# Reading the interface between a minibinder and a FadR regulator

A tyrosine at the very end of the chain marks one edge of the site on our target, a DNA-binding FadR family transcriptional regulator from Eubacteriales. What should an 85-residue helical minibinder offer this ring and the surface beyond it? Nobody has measured binding here; every structure and outcome is a computed prediction.

Target sequence: MEFKKLNAPTLKELFVKELESQILSGRLPIGTRLPPERELAATMQISRTVVNEGVIALAEKGFLDIRQRQGIFIADYRKEGTMDTFLSIVNYNGGVLRKEEIRSILELRIALDTLAIDLGSKDITDSELSELRSLTEAIGRASCAQDAAESAFDFHHHLALFSGNTLLPLIFRSFKSLTCTLWLRFCDLYGIPALYENTNELCTMIEERNFKGAGDYLKRSLSESIDGHREIYY

Starting binder: GDEEEREEALEFFLEAFQALMEIREQLLNGTVDPDEGAKKLEEYKKRKEKYKDAPFADFIAWELEEVMAALQRLKELRARHAAAQ

A model of the two together, with the target as the first chain:
């Protein structure tokens, strides 16, 4: 017998997203106090248990501050938020990444990918270079943008693995969905050959052990996606 | 009675929310067919009028507007890019 994943939403999820929308739109300003949970439950016609669970979930995301004996307040999610908070912001915008969000992602990517290249420069082996080349060629042979984006992710994830820094691969994996989204959009706008071109230039420089050139190229190509002729906005 | 109407509204809102979540995911990862997505959401846009005074109605209406606008922007961007090739 085979079991398949079920993705049906719950009333808790609907409640959480409703409140996230009100917080992110500014309809519930940072610092204000929520109505009592019993009043929320009555108004929204859902159980108090659902409200309580949703409030806890929102507090864990940094959207709410539960102050014992004082009530529940809208938190400054920019200070208290996590990666889940960032994903909530992206989803609030209709699944369309805004310029500020893309800039933030790409600026972080420049720093992390450059660090991975620099750290790996001392110890990268011929076998590891061969793996990077294989992933590069997989981009060029991809039949669809999804496969190209996944191969591009694997390329950069392997750079992180080869860096020897134990945290970098974990960070790259936690960002996988966002990173693939950006590469999918890049391919949708500019084609798989353009993604291959960028990755091939980077791979070639690494194969030549021109790690400074590789870092400089990476910074330039990602900067073009922020404010250049290869922006990736919908 | 009134409880049945409330349950019906919540079932509708959960159904619409699921459809919106699926299309948002497709938008985010670039796999959406904008025409198919818009057709599906137009069905929910019509059905929501029955529940316009129920809780979550404003949220669902807002979500439908935002996601439909995103689908339209994607269509327009792809058309401009194709014309430039």

Each mutant is compared with its parent, the best design so far.

## 1. Phe17 to Ile

Can isoleucine stand in for Phe17 in the binder's first helix?

Prediction: The mutation probably destabilizes the complex. Phe17 lies against target Pro9, Glu13, Leu14 and Lys17, a span that a shorter, branched side chain may not cover. The mutant cannot be placed reliably on the target, and the parent stays.

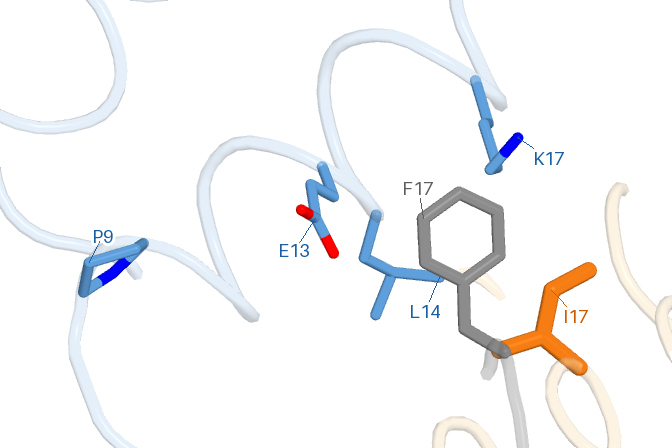
Phe17 to Ile, with the old side chain gray, the new one orange, and target Pro9, Glu13, Leu14 and Lys17 blue. Throughout, dashed lines are the polar contacts of just the one model drawn; a bond that most other predictions lack is treated as absent in the text.

## 2. Phe56 to Ile

What about the same exchange in a binder loop, Phe56 to Ile?

Prediction: It is expected to hurt. The ring sits among target Leu14, Phe15, Glu18, Met44 and Ile46, a mostly hydrophobic pocket. Isoleucine may underfill it, though the mutant's position is too uncertain to tell. Phe56 remains.

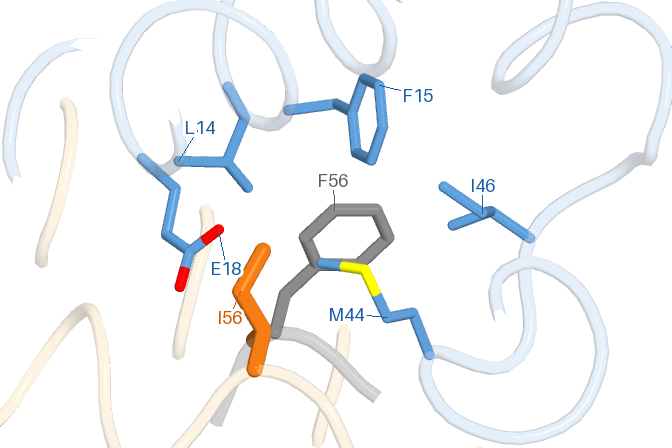
Phe56 to Ile among target Leu14, Phe15, Glu18, Met44 and Ile46.

## 3. Ala84 to Glu

Does Ala84 to Glu matter, out at the end of the binder's third helix?

Prediction: It is predicted to stabilize the complex greatly, and this mutant becomes the parent. Alanine has no lasting contact, whereas glutamate reaches target His229 and hydrogen-bonds to it. Binder Arg80 also gains a salt bridge with target Glu231, so the benefit may come from securing this end of the helix.

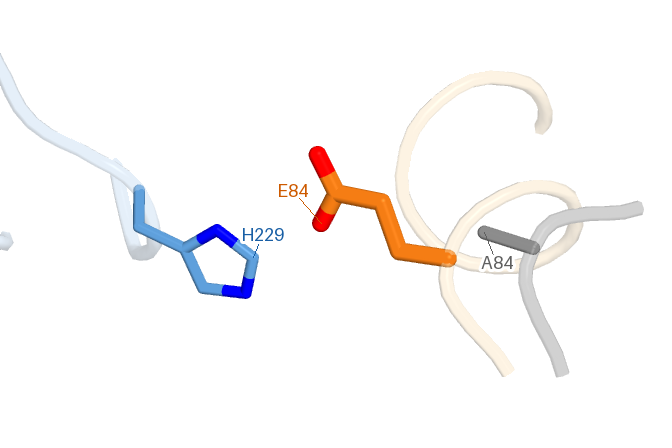
Ala84 to Glu with target His229.

## 4. Val67 to Met

What follows if Val67 to Met lengthens a side chain in the third helix?

Prediction: Expect it to hurt badly. Valine only grazes target Val96, and methionine rests against it. However, binder Arg24 loses hydrogen bonds to the backbone of target Asn93 and Gly95, and binder Leu28 leaves target Gly94. The added bulk may displace this target loop. Val67 stays.

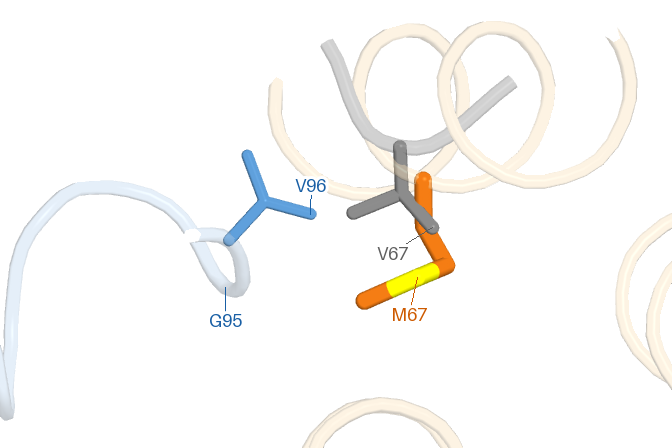
Val67 to Met beside target Gly95 and Val96.

## 5. Gln18 to Val and Glu66 to Val

How does the binder take Gln18 to Val in helix one together with Glu66 to Val in helix three?

Prediction: The pair is predicted to destabilize the complex and is dropped. Position 18 loses target Pro9, while position 66 gives up target Val96 and merely brushes Tyr92, Asn93 and Gly94. Binder Arg24 also changes hydrogen-bond partners. Valine may lack the reach, but neither mutation can be blamed alone.

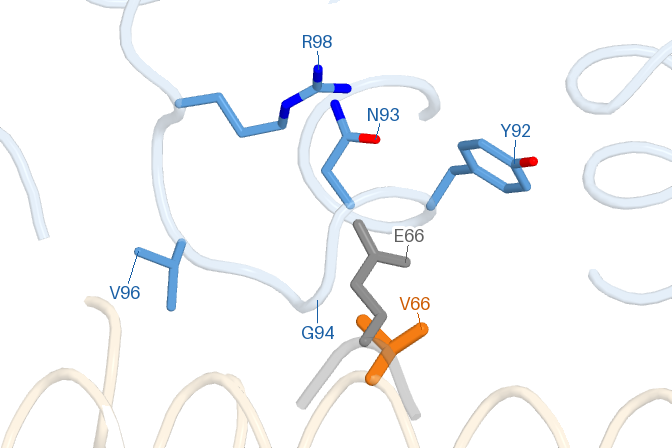
Glu66 to Val with target Tyr92, Asn93, Gly94, Val96 and Arg98.

## 6. Leu28 to Lys and Ala38 to Leu

Suppose we combine Leu28 to Lys in helix one with Ala38 to Leu in helix two. What happens?

Prediction: Together they are expected to help, and both are carried forward. Lysine keeps leucine's contacts with target Gly94 and Thr181, loses Gly95, and adds a hydrogen bond to Ser177. Its long stem and polar tip plausibly suit this spot. Position 38 has no lasting target contact either way, but could act within the binder, so the credit cannot be divided. The gain comes even though binder Arg80 loses its salt bridge and Glu84 its hydrogen bond.

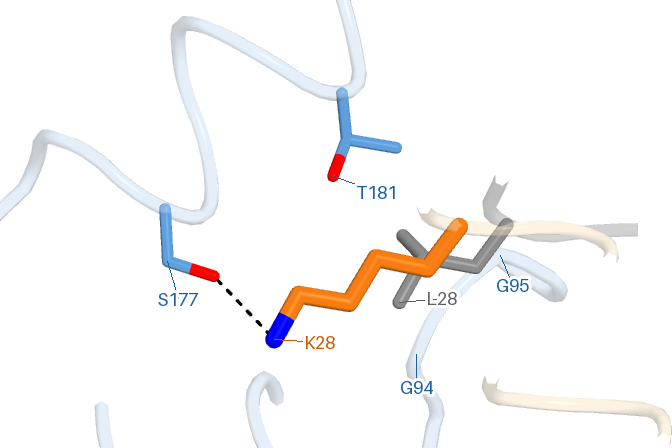
Leu28 to Lys near target Gly94, Gly95, Ser177 and Thr181.

## 7. Leu10 to Gln

What does Leu10 to Gln, trading a hydrocarbon for an amide, do in the first helix?

Prediction: A more stable complex is predicted, giving us a new parent. Glutamine lies against target Leu11, as leucine does, and also hydrogen-bonds to the backbone of target Gln45. It seems to add a polar link without sacrificing the packing.

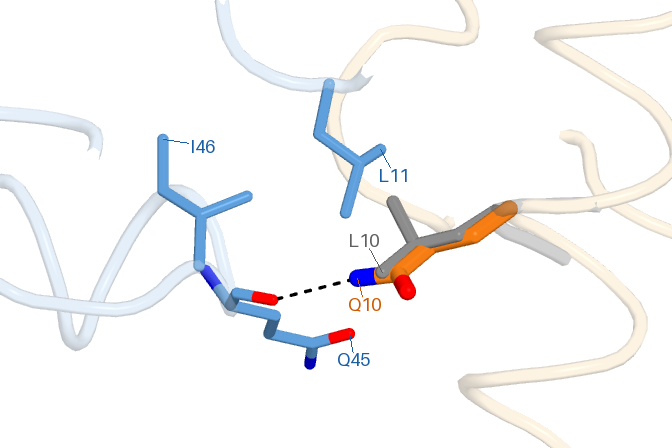
Leu10 to Gln with target Leu11, Gln45 and Ile46.

## 8. His81 to Asn

How does His81 to Asn fare, late in the third helix?

Prediction: The modelled complex is essentially unchanged in stability. Histidine touches target Leu189 and Tyr190, while asparagine only skims Leu189. These contacts apparently contribute little, and the parent is retained.

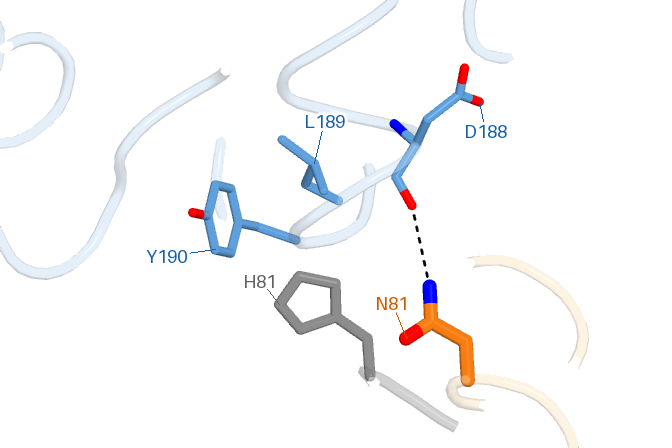
His81 to Asn near target Asp188, Leu189 and Tyr190.

## 9. Pro55 to Ile and Arg73 to Phe

What comes of pairing Pro55 to Ile in the loop with Arg73 to Phe in helix three?

Prediction: This mutant is expected to hurt and is set aside. Isoleucine keeps target Met44 but loses Gln45, and phenylalanine meets target Tyr234 just as arginine does. Elsewhere, binder Leu27 and His81 lose target Tyr234 and Tyr190, respectively. Proline may help shape the loop, although the two effects cannot be separated.

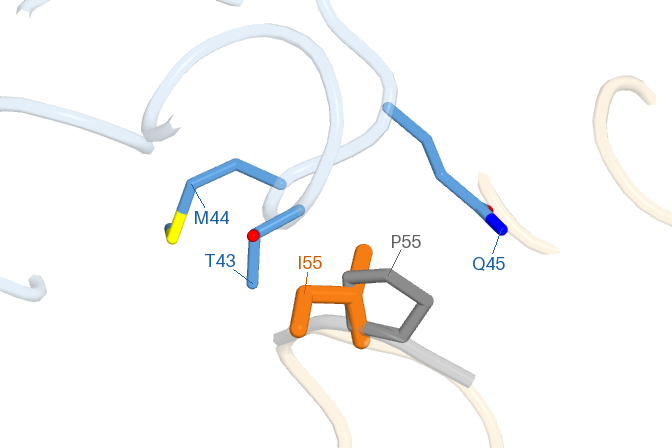
Pro55 to Ile beside target Thr43, Met44 and Gln45.

## 10. Glu63 to Trp

What if Glu63 to Trp puts a large ring on the third helix?

Prediction: Strong destabilization is expected, so Glu63 stays. Glutamate hydrogen-bonds to target Tyr92, and tryptophan cannot accept that bond in the same way. No dependable arrangement emerges for the mutant, leaving its new contacts unknown.

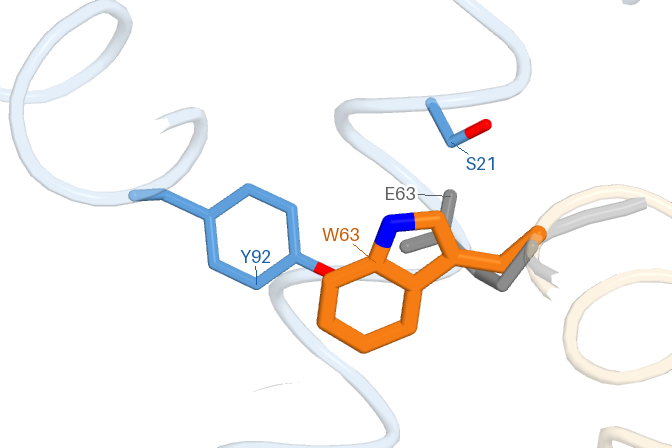
Glu63 to Trp, overlaid on the parent's pose, with target Ser21 and Tyr92.

## 11. Phe59 to Ser

Is a small polar side chain, Phe59 to Ser, a good trade in helix three?

Prediction: It is expected to hurt greatly. The ring covers target Leu14, Lys17, Glu18 and Ser21, whereas serine reaches only Glu18. It forms a hydrogen bond there, which apparently cannot repay the lost packing. Binder Phe17 and Arg24 also lose target Tyr92. We keep the parent.

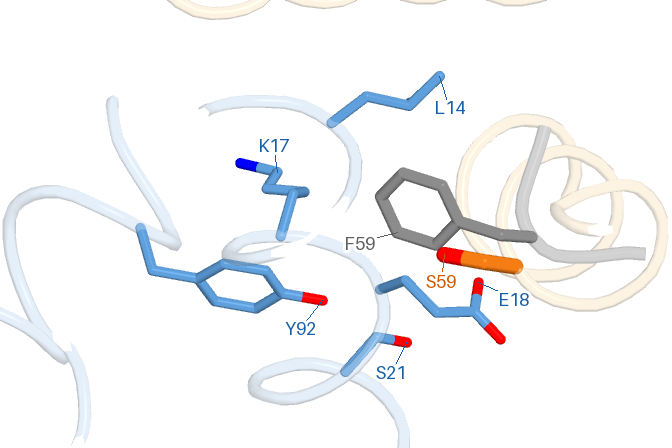
Phe59 to Ser with target Leu14, Lys17, Glu18, Ser21 and Tyr92.

## 12. Phe17 to Gln and Arg73 to Val

Where do Phe17 to Gln in helix one and Arg73 to Val in helix three take us?

Prediction: They are predicted to destabilize the complex severely, and neither is kept. Glutamine retains target Pro9 and Lys17 but loses Glu13, Leu14 and Tyr92, while valine still touches target Tyr234. Binder Arg24 lets go of target Tyr92 and Asn93. The first mutant makes the missing ring the likelier cause, without proving it.

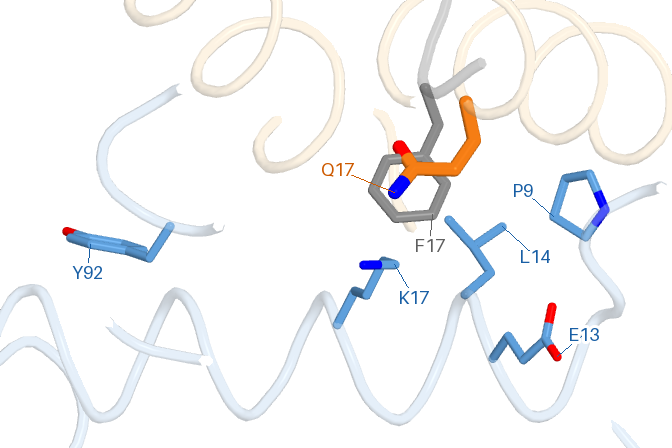
Phe17 to Gln among target Pro9, Glu13, Leu14, Lys17 and Tyr92.

## 13. Arg24 to Met

Arg24 to Met keeps a long side chain on helix one but removes its charge. What results?

Prediction: A large loss of stability is predicted. Arginine lies along target Tyr92, Asn93 and Val96, hydrogen-bonds to the Asn93 backbone, and pairs its own backbone with Gly95. Methionine keeps only Val96, suggesting that arginine's polar head holds the arrangement together. Arg24 remains.

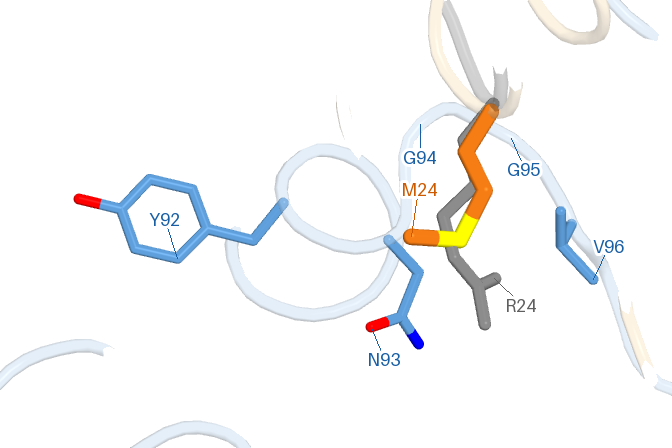
Arg24 to Met beside target Tyr92 through Val96.

## 14. Glu63 to Arg

How does the third helix respond to a charge reversal, Glu63 to Arg?

Prediction: The reversal is expected to hurt severely and is rejected. The hydrogen bond to target Tyr92 disappears, and arginine makes only glancing contact with target Lys17, itself positive. Binder Lys28 also loses its bond to target Ser177. Both replacements of Glu63 are consistent with a need for a hydrogen-bond acceptor.

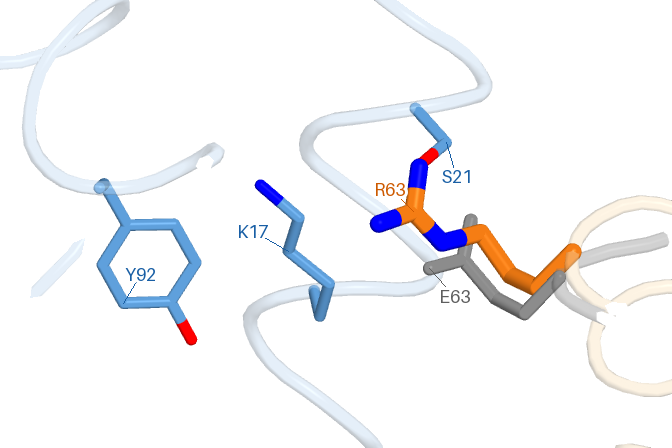
Glu63 to Arg with target Lys17, Ser21 and Tyr92.

## 15. Ala70 to Leu

What does the extra hydrophobic surface of Ala70 to Leu bring to helix three?

Prediction: The complex is predicted to be much less stable. Leucine keeps target Val96 and adds Tyr234, but binder Phe17 and Arg24 lose target Tyr92, and Arg24 loses its backbone bond to target Gly95. As at position 67, bulk near Val96 may disturb the surrounding fit. Alanine stays.

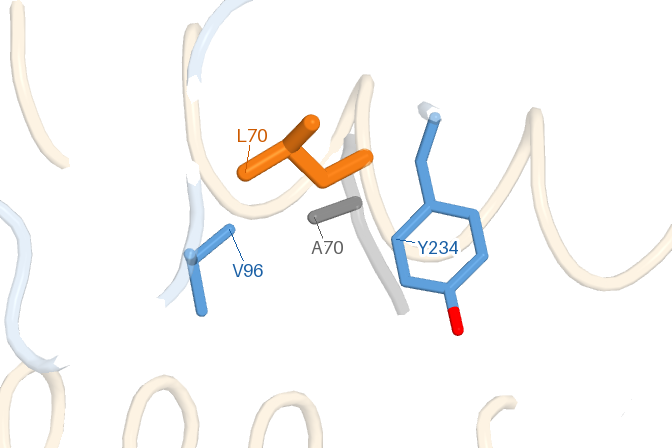
Ala70 to Leu with target Val96 and Tyr234.

## 16. Phe59 to Asp and Leu77 to Tyr

What do you expect from Phe59 to Asp with Leu77 to Tyr, both in helix three?

Prediction: The combination is expected to hurt greatly, so the parent stands. Aspartate hydrogen-bonds to target Gln22, but surrenders most of the ring's packing and puts a negative charge beside target Glu18. Tyrosine keeps target Leu189 and Tyr234 and adds a hydrogen bond to the Tyr233 backbone. Given the serine mutant, position 59 is the stronger suspect, though Tyr77 is untested alone.

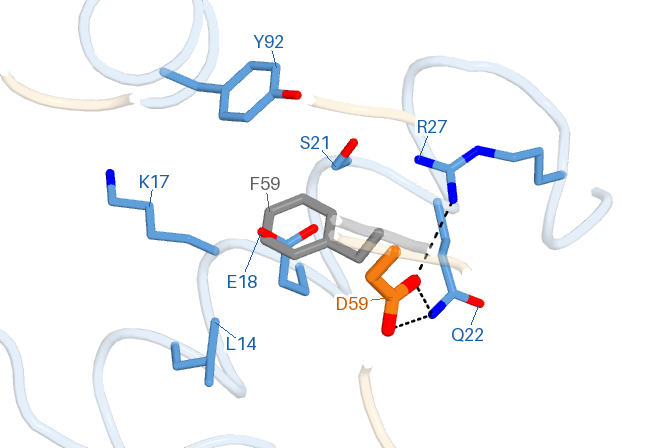
Phe59 to Asp with target Leu14, Lys17, Glu18, Ser21 and Gln22.

## What does this target want?

The best design is mutant 7, carrying Leu10 to Gln, Leu28 to Lys, Ala38 to Leu and Ala84 to Glu. Its interface is modelled with confidence, and its complex is predicted to be far more stable than the starting one.

Final binder: GDEEEREEAQEFFLEAFQALMEIREQLKNGTVDPDEGLKKLEEYKKRKEKYKDAPFADFIAWELEEVMAALQRLKELRARHAAEQ

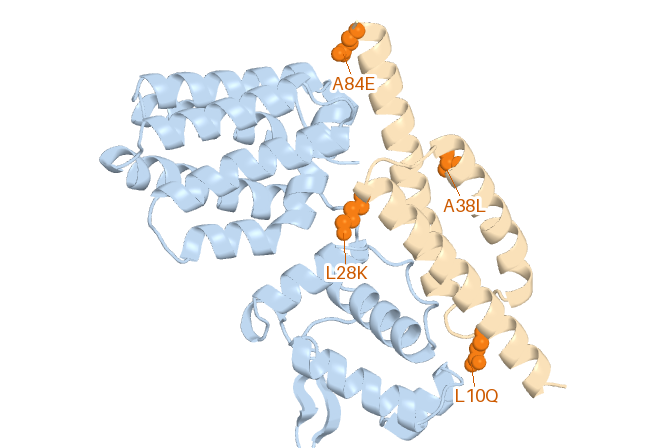
The final complex, with the target pale blue, the binder pale orange, and side chains that differ from the start as orange spheres.

The predictions favor aromatic rings at binder positions 17, 56 and 59, gathered around target Leu14. Along the target stretch from Tyr92 to Val96, they favor arginine at binder position 24 to bond with the backbone and glutamate at 63 to bond with Tyr92.

Toward the edges, they favor long side chains with polar tips: glutamine at binder position 10, lysine at 28 (tested only alongside Leu38), and glutamate at 84. The final contacts do not explain that last preference, since its bond to target His229 does not persist. Binder Leu27, Arg73, Leu74 and Leu77 surround the target's terminal Tyr234, but their separate contributions are untested.

The changes to avoid are shrinking the three rings, removing the polar groups at 24 and 63, and enlarging positions 67 or 70 beside target Val96. An acid next to target Glu18 is also suspect. In these models, a new contact is worth little if it unsettles the central ones.